# Tuning a nanobody against HigA, swap by swap

HigA is the antidote protein of a bacterial toxin–antitoxin pair, or addiction module. The site of interest here spans helices and loops, with a mix of charged and hydrophobic side chains.

Target sequence: MQMMAVHPGRILKRELTARSLSANQLALSLRLPSGRITDILNEKRGISPDTALRLARYFGNTARFWLDLQTAYELALAERENGARIAEEVKPSEAA

Starting nanobody: QVQLQESGGGLVQPGGSLRLSCAASGFDLDEFFMSWVRQAPGEGREWVSDILPEVGLTFYADSVKGRFTIARDNVKNTLYLLMDSLKSDDTAVYYCARSDGLRRYGSTSGYDHWGQGTQVTVSS

The predicted pose of the binder on its target:
């Protein structure tokens, strides 16, 4: 499925708003610097595996959920920015 | 005012396919977490699949991975479940359901609206 270039911080921000939870409160609960959380919410920083594990434990979902969001974002961004160039530069392999 | 109405269920042989539809009214599908949940006779509800608001990333229960596909048509405001390689264990009433936030993995709680369900019966 084609995915839009939507940063995972957008989903996290939506959830914080729904819970009336601040970036500072989340950071304290995750035992992370608040600057890391605010950078994610402002789409300046991605979700690393360590952060994904902490979010999953906090929210009760999976680290895979957060990492799949990050991967979908990175792939969508790369397709948007480089897709046409890659299609010109790299030929599909021929199979026997 | 918010309504979800499933359709497309029926009787099918093992190995067969069905497409379920869920027509939504009163809200835009792409603004909410949308799910398919099923309930077999005499059993509790079982989460089947999710599609996330806006981004449209999809998730599946292990029991249906590779066989079922959730999809969303924002123009028709309709949610779909494409079911292939159906098995007798897939016999259930299938519901579409809406949530405005994250739910625990595999949870069937936290939905604010449900459809009435559509019966899928896989013979023998």
């Amino acid at each position: 499925m084609q995915m839009m270039a939507v940063h995972p911080g957008r989903i996290l921000k939506r959830e914080l708003t729904a819970r009336s939870l601040s970036a500072n409160q989340l950071a304290l609960s995750l035992r992370l610097p608040s600057g890391r959380i605010t950078d994610i919410l402002n789409e300046k920083r991605g979700i690393s595996p360590d952060t994904a594990l902490r979010l999953a434990r906090y929210f009760g979902n999976t680290a895979r959920f957060w990492l799949d969001l990050q991967t979908a974002y990175e792939l969508a961004l790369a397709e948007r920015e480089n897709g046409a160039r890659i299609a010109e530069e790299v030929k599909p392999s021929e199979a026997a | 005012q918010v309504q979800l109405q499933e359709s497309g269920g029926g009787l099918v042989q093992p190995g067969g396919s069905l497409r379920l539809s869920c027509a939504a009214s009163g809200f835009d599908l792409d603004e909410f977490f949308m799910s398919w949940v099923r309930q077999a006779p005499g059993e509790g509800r079982e989460w089947v699949s999710d599609i996330l608001p806006e981004v449209g990333l999809t998730f599946y229960a292990d029991s249906v991975k590779g066989r079922f596909t959730i999809a969303r048509d924002n123009v028709k405001n309709t949610l779909y479940l494409l079911m292939d390689s159906l098995k007798s264990d897939d016999t259930a009433v299938y519901y579409c359901a809406r949530s405005d936030g994250l739910r625990r993995y595999g949870s069937t709680s936290g939905y604010d609206h449900w459809g009435q369900g559509t019966q899928v019966t896989v013979s023998s």

The site includes target V6, a helical stretch from R10 to R19, and helical residues from F59 to A72, interrupted by a loop at G60, N61 and T62. Numbering runs sequentially along each chain, with no antibody scheme.

Each candidate is compared with the parent sequence, meaning the best design so far. All structures and binding effects come from computation rather than experiment.

## 1. G101->R

Binder G101, in CDR3, only grazes target E15. The way I see it, G101->R is a predicted gain for binding. The arginine rests on target A18 and hydrogen-bonds to its backbone, probably helped by a reach that glycine lacks. R101 joins the parent sequence.

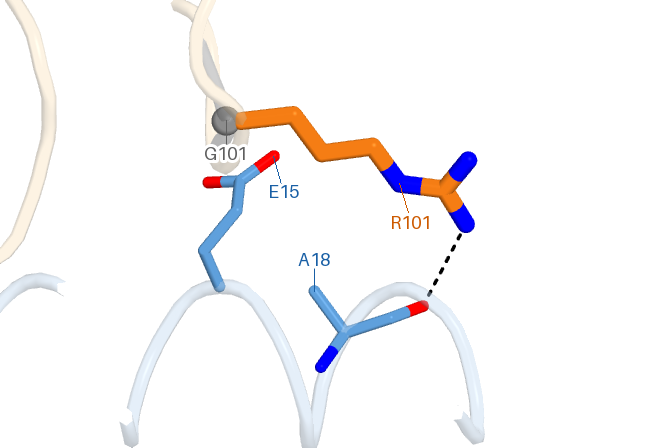
G101->R beside target E15 and A18, with the old side chain gray, the new one orange and target residues blue. Each close-up shows one of several predicted models, with close polar atoms joined by dashes; the text goes by what most predictions agree on, which may be fewer bonds.

## 2. L52->Y

Binder L52, in CDR2, lies against target F65 and L69. The binder bearing L52->Y is predicted to stick far worse than the parent sequence. No reliable pose emerges, so crowding by the larger ring is only a guess.

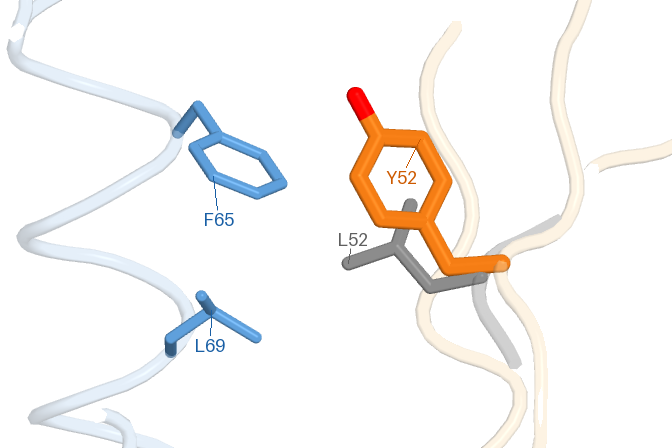
L52->Y beside target F65 and L69.

## 3. V55->I

Binder V55, in CDR2, touches target V6. In the predicted standings, V55->I roughly matches the parent sequence. Isoleucine keeps the same contact, and its extra carbon seems to add little. Valine stays.

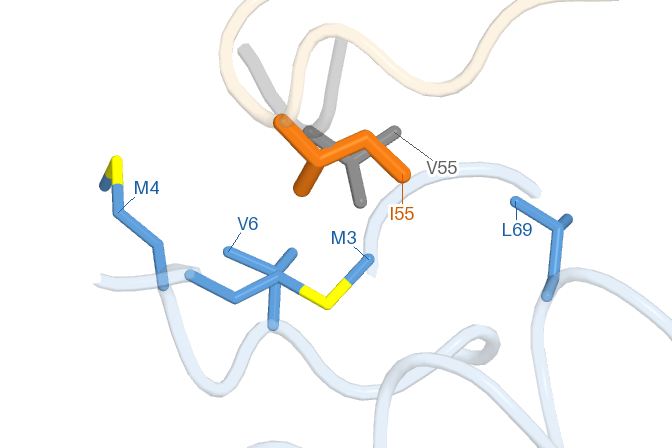
V55->I near target M3, M4, V6 and L69.

## 4. F32->V and L52->S

Binder F32, in CDR1, brushes target R14, while binder L52 meets target F65 and L69. I read this pair as a predicted loss. V32 makes no stable contact, and S52 hardly reaches F65. Binder F33 picks up target F65, but binder F59 leaves target D68. Lost hydrophobic packing is a plausible cause, though this candidate cannot separate the swaps.

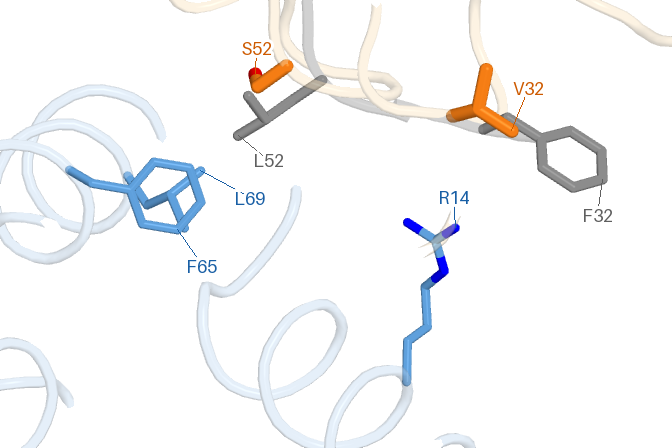
F32->V and L52->S with target R14, F65 and L69.

## 5. L52->S

This time only binder L52, the neighbor of target F65 and L69, changes. The binder bearing L52->S is expected to hold less well than the parent sequence. Serine again only skims F65, and binder R101 now sits near the like-charged target R19. This swap suffices for a loss, probably because a small polar group covers a greasy patch poorly.

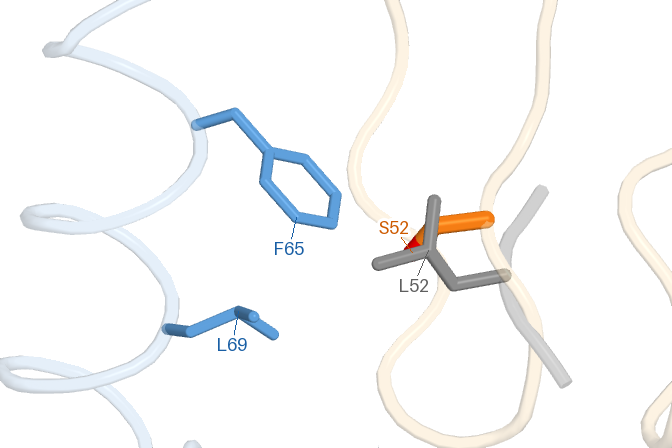
L52->S beside target F65 and L69.

## 6. L57->W and D100->N

Binder L57, in CDR2, rests on target D68 and L69, and binder D100, in CDR3, grazes target R14. Together, the swaps are predicted to fall far below the parent sequence. There is no trustworthy pose to explain why.

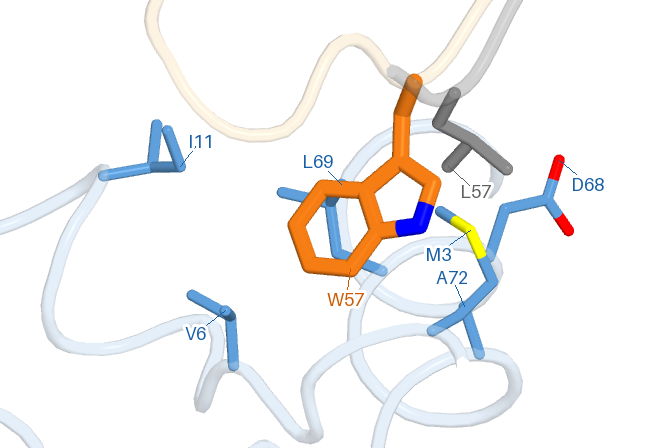
L57->W among target M3, V6, I11, D68, L69 and A72.

## 7. L57->W

Here tryptophan alone replaces binder L57 against target D68 and L69. To my eye, L57->W is a computed loss. The ring contacts target L69 and A72, while both it and binder F59 lose D68, suggesting an awkward fit. The drop is smaller than in candidate 6, so D100->N probably added a cost there.

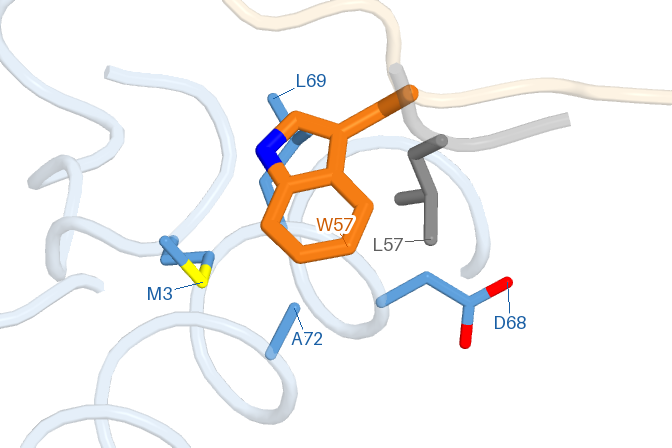
L57->W near target M3, D68, L69 and A72.

## 8. L102->Y

Binder L102, in CDR3, nestles among target E15, F59, F65 and W66, with a backbone hydrogen bond to E15. With L102->Y, the binder is predicted to stick far worse than the parent sequence. Its pose is uncertain, but tyrosine may be too large for this aromatic pocket.

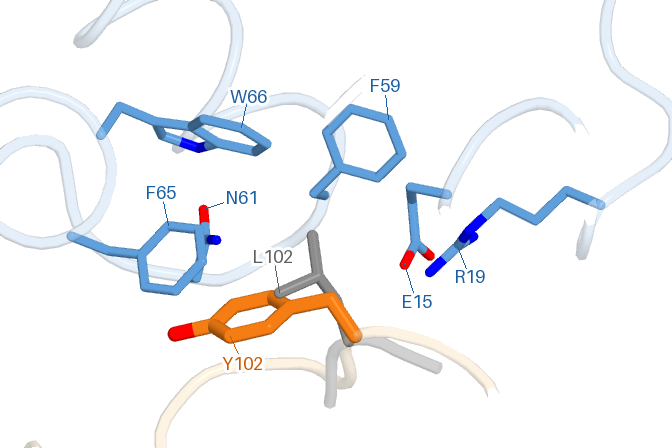
L102->Y among target E15, R19, F59, N61, F65 and W66.

## 9. Y105->L

Binder Y105, in CDR3, lies on target N61 and T62 and makes a backbone-to-backbone hydrogen bond with G60. Y105->L underperforms the parent sequence in predicted binding. Leucine keeps the bond and T62 but loses N61, and binder L52 slips off target L69. The broad ring probably covers this loop better.

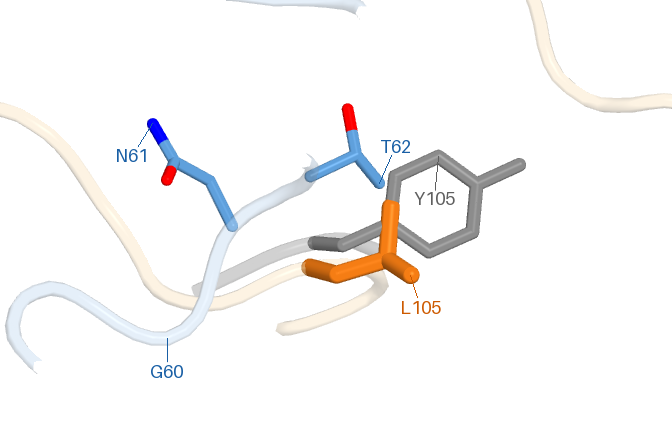
Y105->L beside target G60, N61 and T62.

## 10. L102->N

Binder L102 sits against target E15 and the rings of target F59, F65 and W66. As I see it, L102->N is a large predicted loss. No dependable pose results. Asparagine is close to leucine in size, so its polarity is the likely problem in a largely hydrophobic pocket.

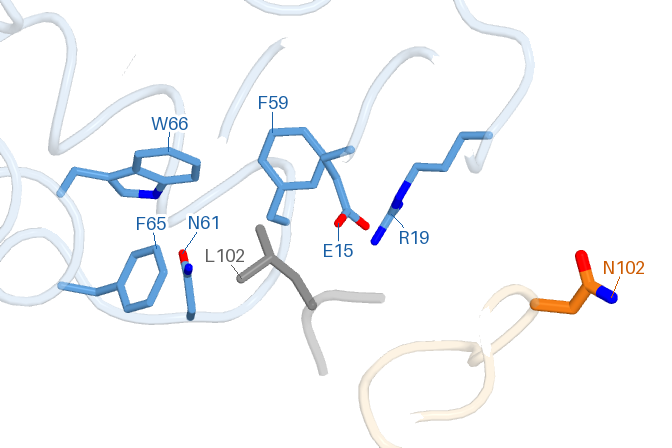
L102->N laid onto the earlier design's pose, with target E15, R19, F59, N61, F65 and W66.

## 11. P53->Y and E54->W

In CDR2, binder P53 touches target R14, and binder E54 forms a salt bridge with target R10. The binder bearing both swaps is expected to stick about as well as the parent sequence. Both rings contact target I11 and R14, and W54 also meets R10. The added packing may offset losing the salt bridge and some contacts elsewhere. Neither swap is kept.

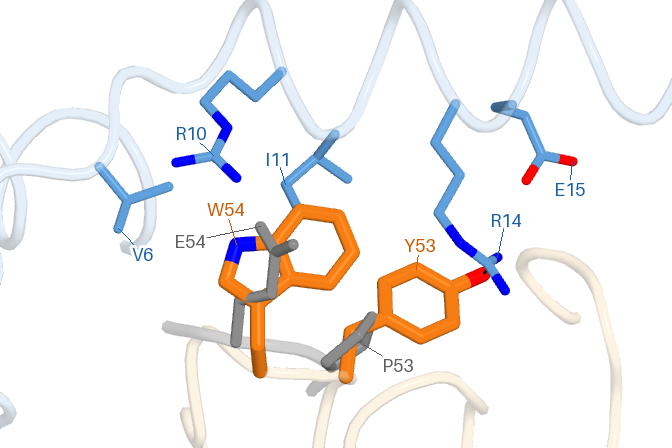
P53->Y and E54->W near target V6, R10, I11, R14 and E15.

## 12. Y105->P

Binder Y105 covers target N61 and T62 while its backbone bonds to that of G60. Y105->P is predicted to trail the parent sequence by a wide margin. Only the N61 contact survives. Proline constrains the backbone and has no amide hydrogen to donate, which may explain the lost bond and why it fares worse than leucine.

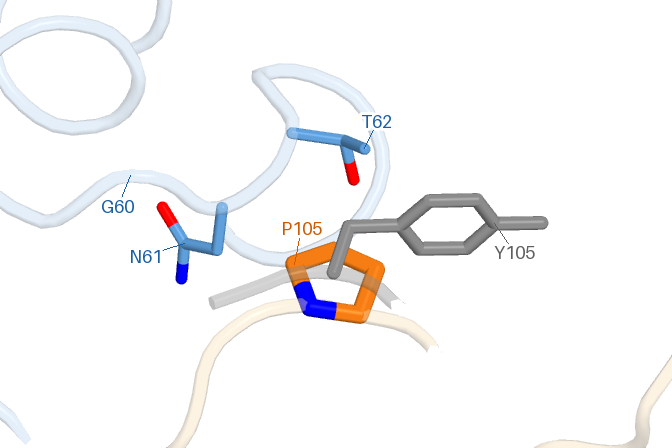
Y105->P beside target G60, N61 and T62.

## 13. L57->R

Binder L57 leans on target D68 and L69. I count L57->R as a modelled loss for binding. Arginine touches target L69 and A72 but forms no salt bridge with D68. A nearby opposite charge apparently cannot make up for leucine's fit.

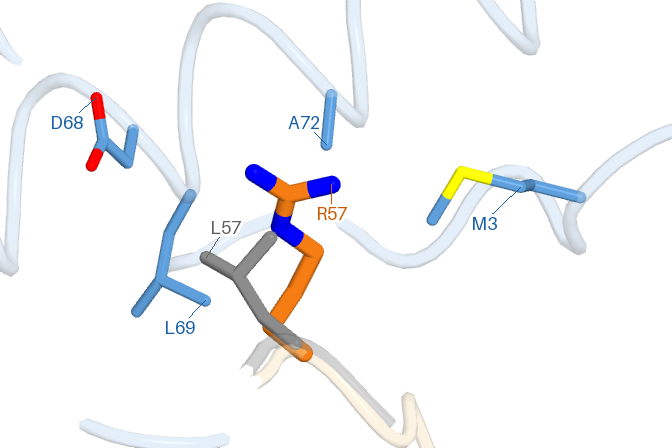
L57->R near target M3, D68, L69 and A72.

## 14. L102->I

Binder L102 occupies the pocket of target E15, F59, F65 and W66. The binder bearing L102->I is predicted to stick better than the parent sequence. Isoleucine keeps the backbone bond to E15 and trades target F59 for N61, while binder F33 gains target F65. Similar size and hydrophobicity with different branching seem to suit the pocket. I102 is carried forward.

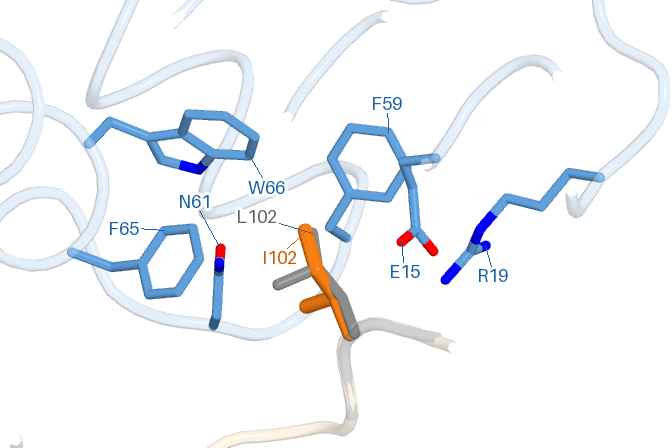
L102->I among target E15, R19, F59, N61, F65 and W66.

## 15. F33->Y and L52->I

Binder F33, in CDR1, touches target F65, and binder L52 meets target F65 and L69. This pair outperforms the parent sequence in predicted binding. Those contacts persist, and Y33 adds a hydrogen bond to target E15. The new hydroxyl is a plausible contributor, but neither swap is tested alone. Both enter the parent sequence.

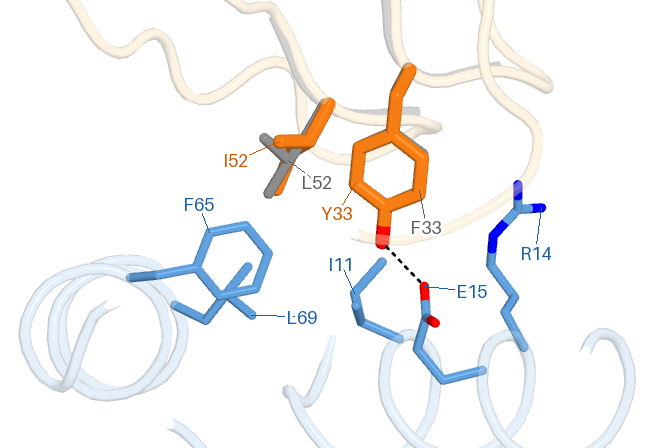
F33->Y and L52->I with target I11, R14, E15, F65 and L69.

## 16. L57->Y

Binder L57 now contacts target D68, L69 and A72. The way I see it, L57->Y is a large predicted loss. Tyrosine touches the same residues, although binder V55 loses target L69. The contacts do not explain so steep a drop.

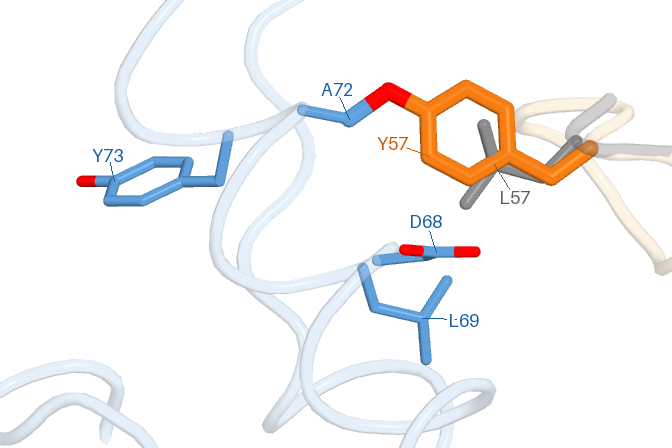
L57->Y beside target D68, L69, A72 and Y73.

## 17. R103->S and R104->H

In CDR3, binder R103 brushes target G60 and N61, and binder R104 grazes G60. With both swaps, the binder is expected to hold far less well than the parent sequence. S103 skims N61 and H104 settles on G60. Binder Y105 gains target F65 as binder Y33 loses it, and binder I52 and V55 both leave target L69. One or both arginines may help position the wider interface.

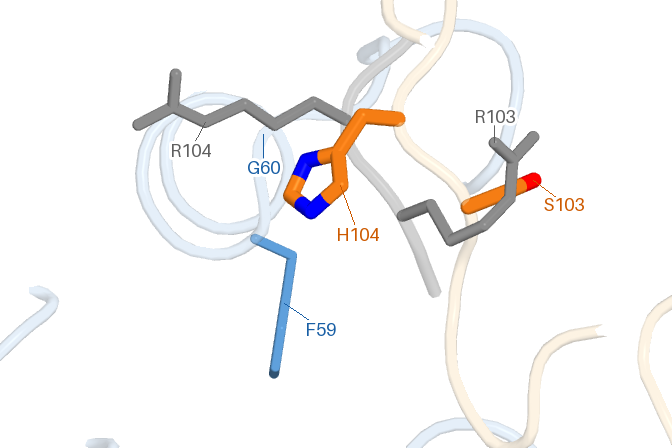
R103->S and R104->H near target F59 and G60.

## 18. V55->I and L57->H

Binder V55 touches target V6, I11 and L69, while binder L57 meets target D68, L69 and A72. The pair ranks below the parent sequence in predicted binding. I55 loses L69, and H57 keeps only L69. Binder Y33 and F59 also lose target F65 and D68, respectively. Histidine is the likelier cause, since V55->I was neutral alone, though in an earlier parent sequence.

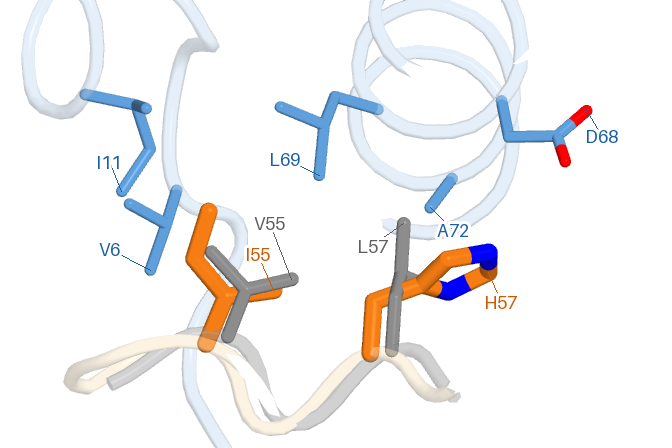
V55->I and L57->H with target V6, I11, D68, L69 and A72.

## What HigA wants from a binder

The best design is candidate 15, which carries F33->Y, L52->I, G101->R and L102->I. It is predicted to bind far better than the start, with moderate confidence in the modelled interface.

Final sequence: QVQLQESGGGLVQPGGSLRLSCAASGFDLDEFYMSWVRQAPGEGREWVSDIIPEVGLTFYADSVKGRFTIARDNVKNTLYLLMDSLKSDDTAVYYCARSDRIRRYGSTSGYDHWGQGTQVTVSS

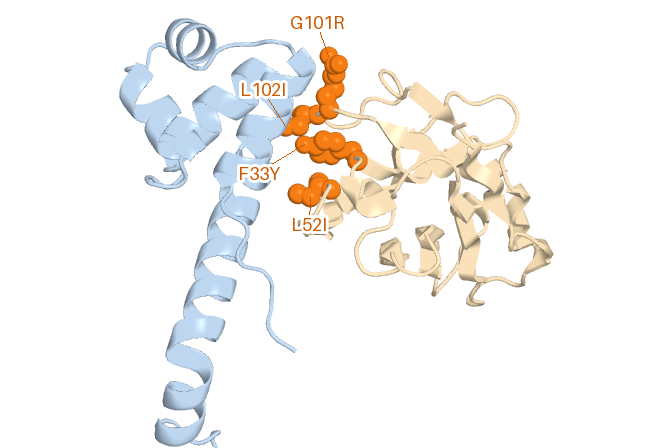
The whole final complex, with the target pale blue, the binder pale orange and side chains that differ from the start as orange spheres.

The predictions favor medium-sized aliphatic side chains against the hydrophobic surface around target F65, W66 and L69. On the binder, that means isoleucine at 102, leucine or isoleucine at 52, and leucine at 57, with valine sufficient at 55.

Around that core, they favor binder R101 reaching the backbone of target A18, and binder Y105 lying along the loop and bonded to target G60. Binder Y33, bonded to target E15, is favored together with I52. Binder positions 53 and 54 tolerate a pair of aromatics without clear benefit.

The predictions argue against tyrosine at binder positions 52, 57 or 102, small polar residues at 52 or 102, other bulky or charged replacements at 57, proline at 105, and replacing R103 and R104 together. Overall, they favor a snug hydrophobic center with hydrogen bonds around its edge.